The starting design is a 121-residue nanobody (VHH), modelled against a DUF4325 domain-containing protein from Xanthomonadaceae; the target sequence may be just one domain of that protein. Every structure and every outcome described here is a computational prediction, not a measurement.

Target sequence: MHSGEEFREDVARALLQQYEHVVFDLSGAAGYSSGFLDEAFGGLVRYYKIEELRQRIEIVAEDDPGAVETAWARIKDADKEARH

Starting nanobody: EVQLVESGGGLVQAGGSLRLSCAASGRTSSIDAIGWFRQAPGKERTFVARIDLSSGSTYYADSVKGRFTISRDNAKNTVYLQMNSLKPEDTAIYYCAAYERVGGVYVLLYWGQGTQVTVSS

Predicted structure:
């Protein structure tokens, strides 16, 4: 897995097409760049409304709760920028 | 194949308490987390709480934090939801759900049939 875009398209989208609720566990990683989080989670608003994402995904990081906040901030920012 | 059976629902006055139980059976060794969802009339099912069965870590929706507690009895494959300080807004069908882990991702695979909780004012 080389990028947040690959994670979004190959993992996150595939799981959301198959399962009603998915939990992404970011725990134990050395860290996630804001670019990765923007591509992986922010990019989901291309396919899902933010309200739907709040109901269908959970993001957890026991050792880095700031990453969870950042991922959701990227989703909110992407939703605002994608407004049409 | 996993079966989940909820129990403990009922009618309670606002401010009261209920304890829901979720008994898991079948191929339970494959289950990595158990959680609760609820569905109010005319609304979509929403997350309430989850417990990771290996770590014991718990997670809660903001609307129930401080009022609800999820816990487990590993010996009996049973998970509990203690609901305190109940409000009319907590009225819903409560569903138990079970997850399997695939890499760094939990996917929800199994649903119970639901138990009704009604909170009157």
């Amino acid at each position: 897995m080389h990028s947040g875009e690959e994670f979004r398209e190959d993992v996150a989208r595939a799981l959301l097409q198959q399962y009603e609720h998915v939990v992404f566990d970011l725990s134990g990683a050395a860290g996630y760049s804001s670019g990765f989080l923007d591509e992986a989670f922010g990019g989901l608003v291309r396919y899902y409304k933010i309200e739907e994402l709040r109901q269908r995904i959970e993001i957890v990081a026991e050792d880095d709760p700031g990453a969870v906040e950042t991922a959701w901030a990227r989703i909110k920012d992407a939703d605002k920028e994608a407004r049409h | 194949e996993v079966q989940l059976v909820e129990s403990g629902g009922g009618l309670v006055q606002a401010g009261g308490s209920l304890r829901l139980s979720c008994a898991a059976s079948g191929r339970t060794s494959s289950i990595d987390a158990i959680g609760w969802f609820r569905q109010a009339p005319g609304k979509e099912r929403t997350f309430v709480a989850r417990i990771d069965l290996s770590s014991g870590s718990t997670y809660y929706a903001d609307s129930v934090k401080g009022r609800f507690t999820i816990s487990r009895d590993n010996a009996k494959n049973t998970v509990y939801l203690q609901m305190n300080s109940l409000k009319p807004e907590d009225t819903a069908i409560y569903y138990c759900a079970a997850y399997e882990r695939v890499g760094g991702v939990y996917v929800l695979l199994y649903w119970g049939q639901g138990t009704q909780v009604t909170v009157s004012s």

Residues are numbered sequentially along each chain, not by an antibody scheme. The nanobody's CDR3 runs alongside a target strand, with backbone hydrogen bonds from G104, Y106 and L108 to the target's D25, V23 and H21, respectively. Also in CDR3, Y99 hydrogen-bonds to target H21 and lies against it and V23, V105 meets target L15 and F24, and V107 and L109 rest on target Y19.

CDR2 faces an acidic patch. R50 forms a salt bridge with target E58, while S57 and Y59 hydrogen-bond to target E62, which also has the nanobody's like-charged D52 nearby. From the framework, R45 and W111 engage target E20, and F37, E44 and F47 touch target H21, Q55 and E58, respectively.

The first variant, Y106M in CDR3, ranks better than the starting design. Methionine keeps both the backbone hydrogen bond and the side-chain contact that tyrosine makes with target V23. The contacts alone do not explain the gain, though a flexible nonpolar chain may settle against valine more easily than a rigid ring. This variant becomes the working design.

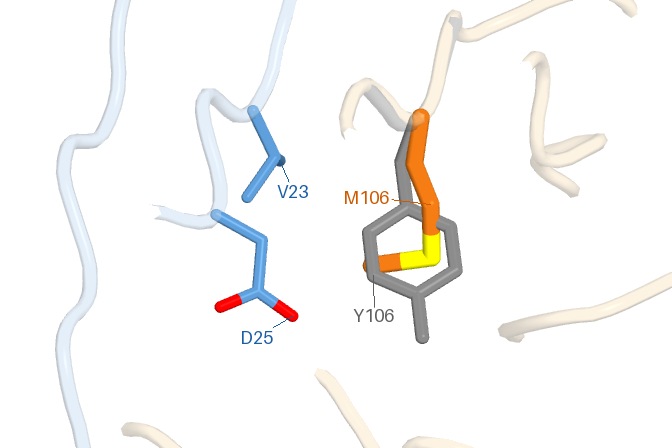
Y106M beside target V23 and D25, with the old side chain in gray, the new one in orange and target residues in blue. Throughout, dashed lines are the polar contacts of just the one model drawn; a bond that most other predictions lack is treated as absent in the text.

Y99R, also in CDR3, is computed to be strongly unfavorable. Tyrosine hydrogen-bonds to target H21 and leans on V23, whereas with arginine the complex has no reliable predicted arrangement. A long, charged side chain is plausibly a poor substitute for a ring on this partly nonpolar surface. Y99 stays.

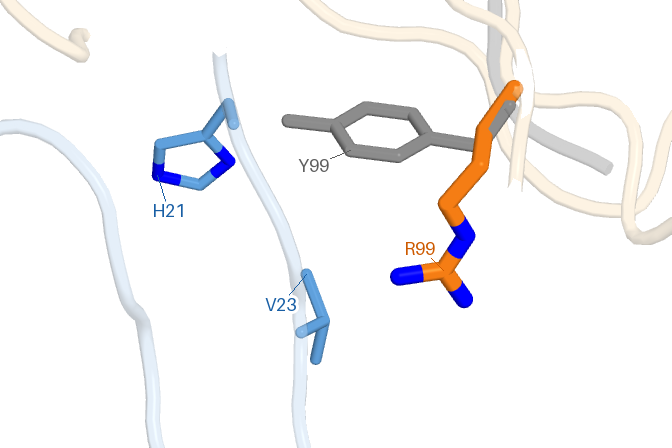
Y99R laid onto the earlier design's pose, with target H21 and V23.

M106I scores below the working design. The backbone hydrogen bond to target V23 survives, but the side-chain contact with it is lost. Isoleucine is hydrophobic too, so shape is the likely difference: it branches close to the backbone and lacks the reach of methionine or tyrosine. M106 is retained.

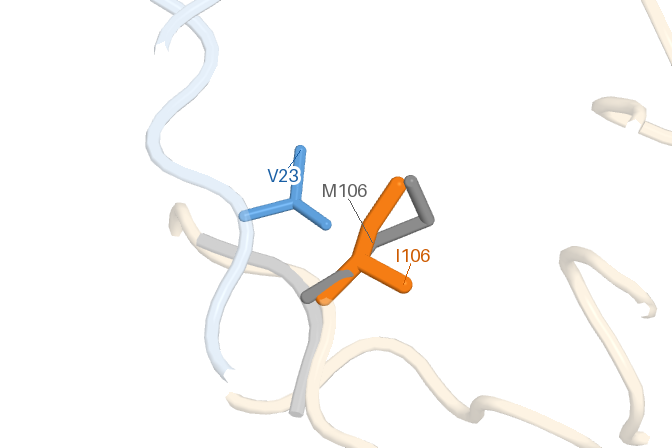
M106I next to target V23.

Y99A is expected to reduce affinity sharply. Alanine makes no consistent contact with the target, giving up both the hydrogen bond to H21 and the contact with V23. With a small residue and a long, charged one both faring poorly, the tyrosine itself appears to be what matters, and it is kept.

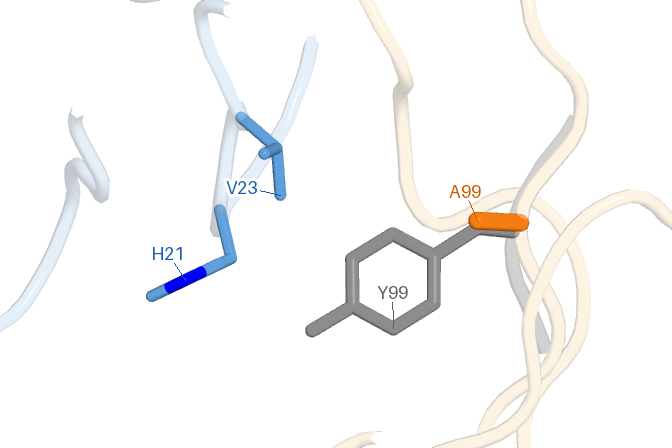
Y99A with target H21 and V23.

V105A, in CDR3, is computed to be favorable. Valine touches target L15 and F24, and alanine touches only F24. Since less contact goes with a better result, the valine may be a little crowded where the loop passes between the target's helix and strand. The working design now carries Y106M+V105A.

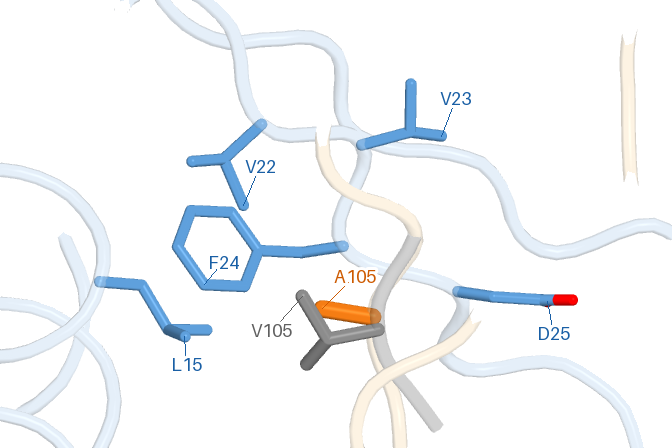
V105A among target L15, V22, V23, F24 and D25.

A105S ranks about level with the working design. Alanine's contact with target F24 gives way to glancing contacts with L15, V22, V23 and F24, and the nanobody's D52 is no longer close to target E62. Serine is nearly as small as alanine, which may be why it is tolerated, but its hydroxyl gains no hydrogen bond to the target. A105 remains.

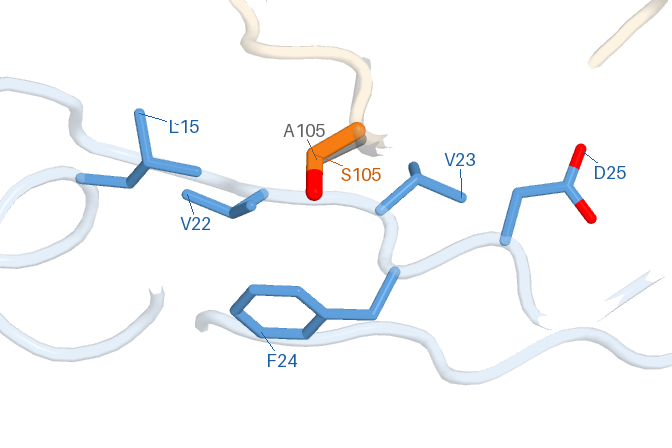
A105S among target L15, V22, V23, F24 and D25.

L108V, further along CDR3, is computed to be roughly neutral. Valine keeps the backbone hydrogen bond to target H21 but loses leucine's side-chain contact with it. Elsewhere, Y99 loses its hydrogen bond to target H21, and target D25 loses both its backbone bond with G104 and a salt bridge that the working design makes through R101. The contacts do not explain why these losses cost so little. The mutation is not carried forward.

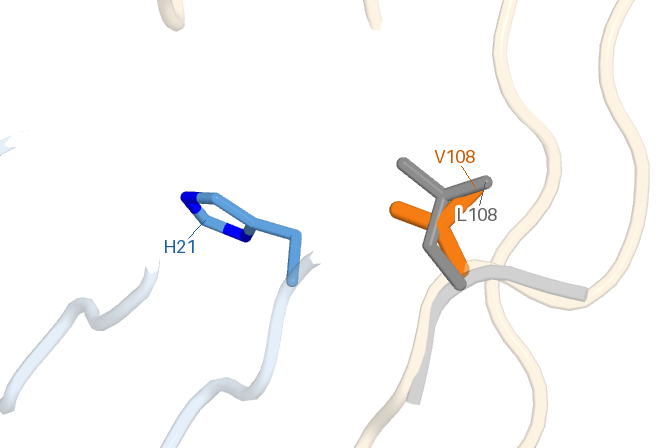
L108V beside target H21.

In CDR2, S57G leaves the expected affinity essentially unchanged. Serine hydrogen-bonds to target E62, and glycine has no lasting contact with the target. That bond seems to be worth little, as often happens where water can stand in for a polar partner. The working design keeps S57.

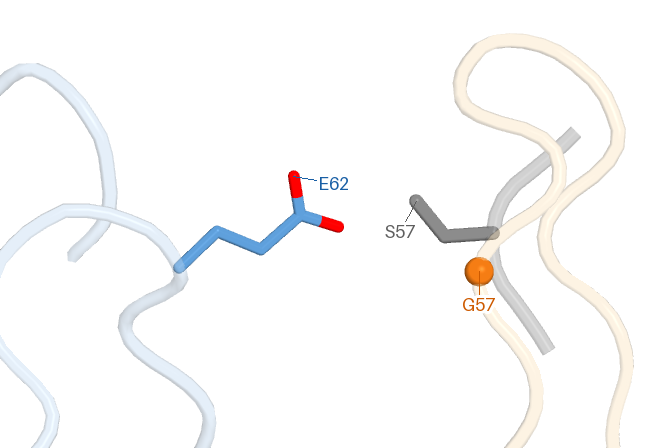
S57G near target E62.

A105F ranks worse than the working design. The ring reaches beyond target F24 to F7, V11 and L15, but the R101 salt bridge and the G104 backbone bond to target D25 both disappear. The added bulk may push the loop away from the strand, a reading that fits alanine and serine doing best here. The mutation is dropped.

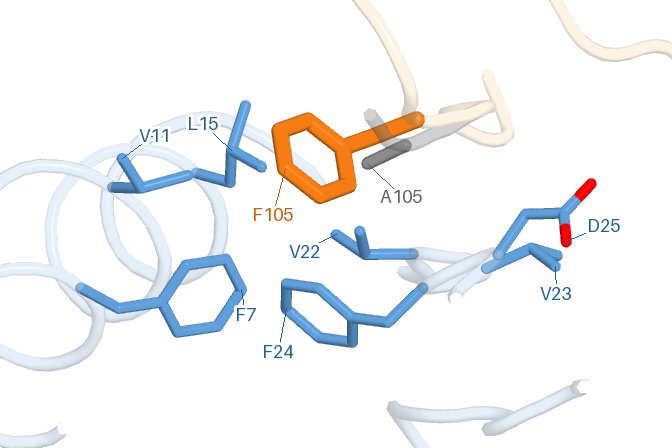
A105F with target F7, V11, L15, V22, V23, F24 and D25.

Y59L, in CDR2, scores far below the working design. Tyrosine lies against target V60 and hydrogen-bonds to E62; leucine does neither and touches E58 instead. The nanobody's D52 is also no longer near target E62, but any relief of charge repulsion does not make up the difference. Ring and hydroxyl are removed together, so this variant cannot tell which matters more. Y59 is kept.

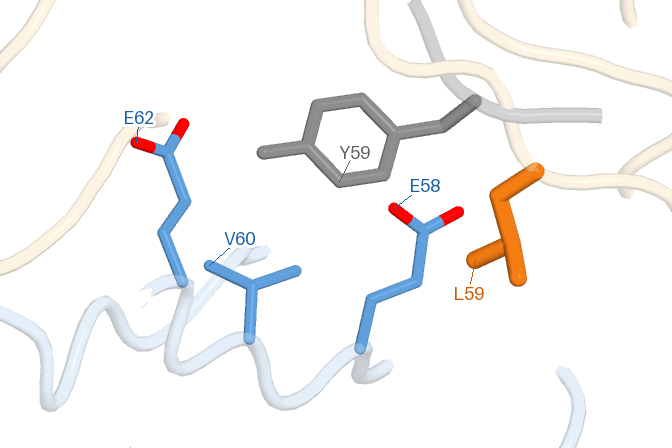
Y59L with target E58, V60 and E62.

A33L, in CDR1, is expected to enhance affinity. Alanine has no regular contact with the target, while leucine reaches V23, joining Y99 and M106 around it. CDR2 adjusts as well: R50 loses its contact with target V23, S57 loses its hydrogen bond to E62, and Y59 shifts from V60 to E58. Better nonpolar cover for V23 probably outweighs those losses. The working design becomes Y106M+V105A+A33L.

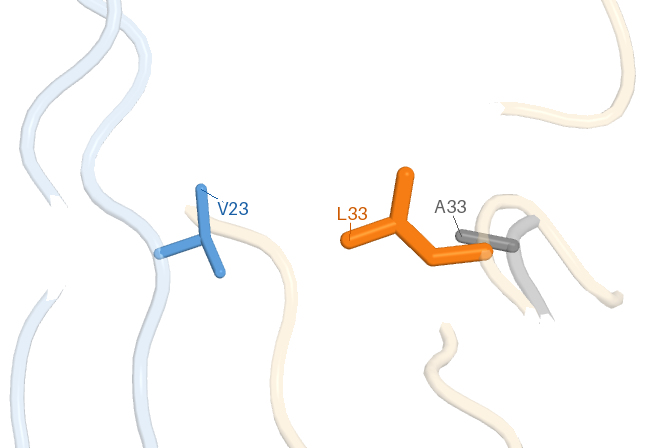
A33L beside target V23.

L108S scores above the working design. Serine preserves leucine's backbone hydrogen bond and contact with target H21, and its hydroxyl adds a hydrogen bond to the backbone of that same residue. Elsewhere in CDR3, V102 comes into contact with target L15. A short polar side chain can satisfy backbone groups at a strand's edge as leucine and valine cannot, which may account for the gain. L108S joins the working design.

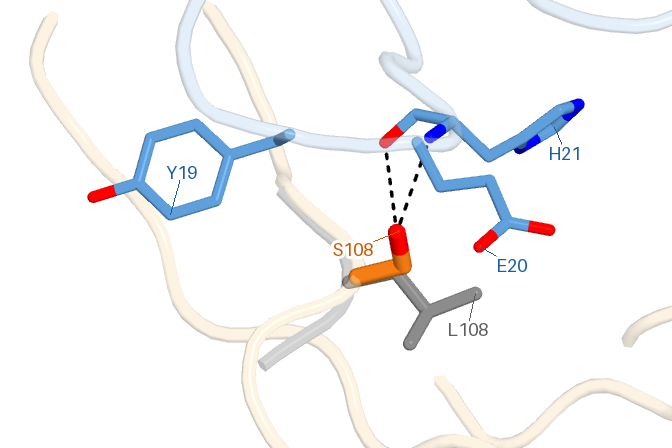
L108S with target Y19, E20 and H21.

Y99R, tried in this updated background, again ranks far worse. Tyrosine's hydrogen bond to target H21 and its contacts with H21 and V23 are replaced by a model too uncertain to place the nanobody. The intervening mutations evidently have not made arginine acceptable here, and Y99 stays.

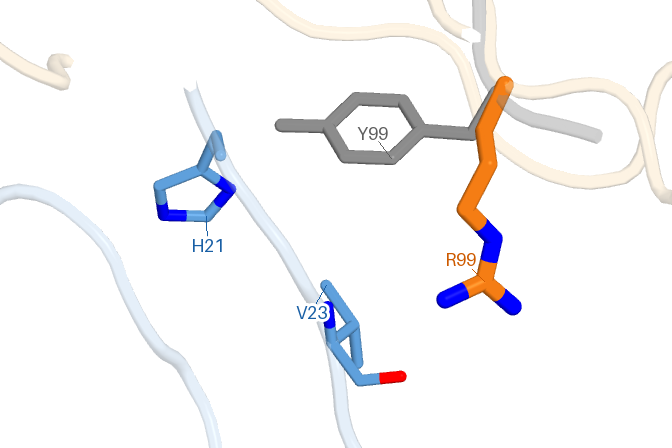
Y99R laid onto the earlier design's pose, next to target H21 and V23.

S108Y is computed to be highly unfavorable. Serine holds target H21 through both backbone and side chain, but the tyrosine variant yields no trustworthy pose from which to read contacts. Since leucine and valine are both accommodated here, the ring may simply be too large for the space. S108 is retained.

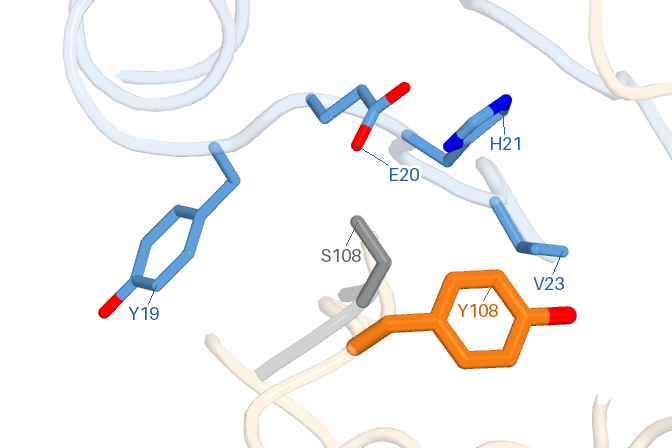
S108Y with target Y19, E20, H21 and V23.

V102F, in CDR3, scores about the same as the working design. Valine rests against target L15, while phenylalanine only grazes L15 and Y19. The larger side chain appears to find no pocket to fill and to cause little harm. V102 remains.

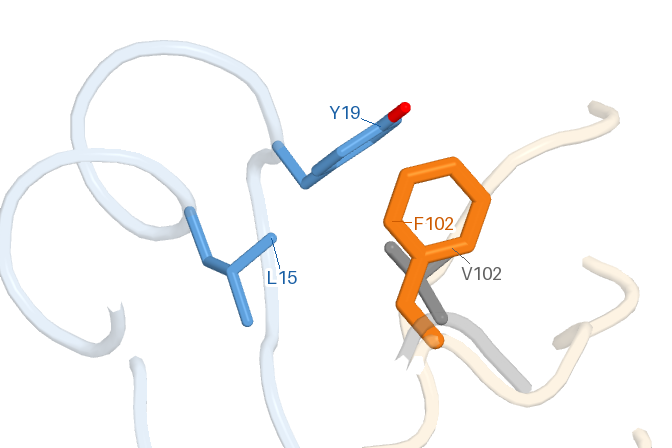
V102F near target L15 and Y19.

Y59F ranks neither better nor worse. Both rings lie against target E58, and in this working design the tyrosine no longer hydrogen-bonds to E62, so its hydroxyl seems dispensable. Set beside Y59L, this suggests that the aromatic ring is the useful part, although leucine was tried in an earlier background with different contacts. Y59 is left in place.

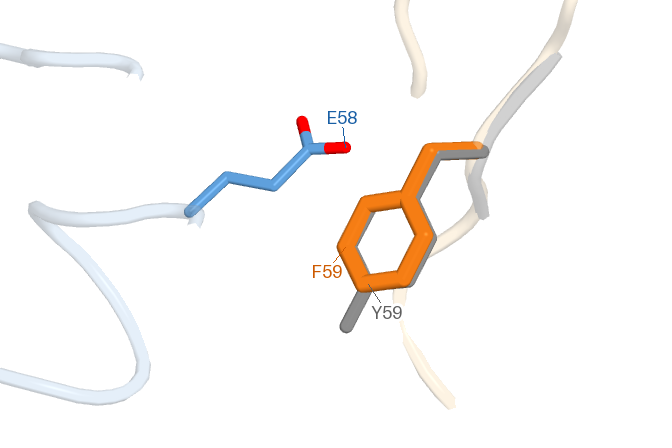
Y59F beside target E58.

S108D is computed to make little difference. Aspartate gives up the backbone-to-backbone bond and the close fit with target H21, but it touches Y19 and E20 and hydrogen-bonds to the backbone of both E20 and H21. It also brings a negative charge close to target E20. These gains and costs may roughly cancel, and the result is consistent with a short, hydrogen-bonding side chain suiting the site. S108 stays.

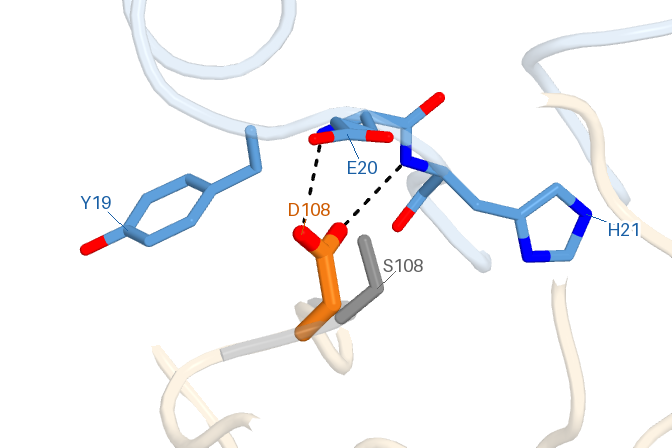
S108D with target Y19, E20 and H21.

The best design overall is A33L+V105A+Y106M+L108S. It ranks far better than the starting design, and its interface is predicted with confidence.

Final nanobody: EVQLVESGGGLVQAGGSLRLSCAASGRTSSIDLIGWFRQAPGKERTFVARIDLSSGSTYYADSVKGRFTISRDNAKNTVYLQMNSLKPEDTAIYYCAAYERVGGAMVSLYWGQGTQVTVSS

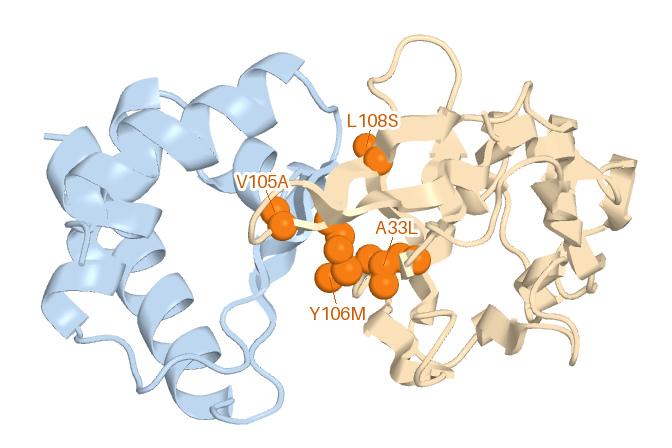
The whole final complex, with the target in pale blue, the nanobody in pale orange and the side chains that differ from the start as orange spheres.

Against this target, the predictions favor a CDR3 that pairs with the strand from H21 to D25, through the backbones of nanobody residues 104, 106 and 108. They favor tyrosine at 99, bonded to target H21, and nonpolar side chains that can reach target V23, namely leucine at 33 and methionine at 106. Position 105, facing target F24, does best when small, as alanine or serine. Position 108 prefers a short side chain that hydrogen-bonds to the target backbone, with serine and aspartate about equal. Position 59 appears to need an aromatic ring, with the hydroxyl optional in the final background.

Around this core, the final model keeps salt bridges from nanobody R45, R50 and R101 to target E20, E58 and D25. V102, V107 and L109 cover the target's L15 and Y19 patch, and framework F37, T46, F47 and W111 meet target E20, H21 and Q55. Of these supporting residues only V102 was varied, so the importance of the others is untested.

The predictions disfavor arginine or alanine at nanobody position 99, leucine at 59, isoleucine at 106, and the bulk of phenylalanine at 105 or tyrosine at 108. They give little reward to the hydrogen bond from position 57 or to a larger residue at 102. Along this strand, a side chain that fits the available space tends to rank better than one that merely touches more of the target.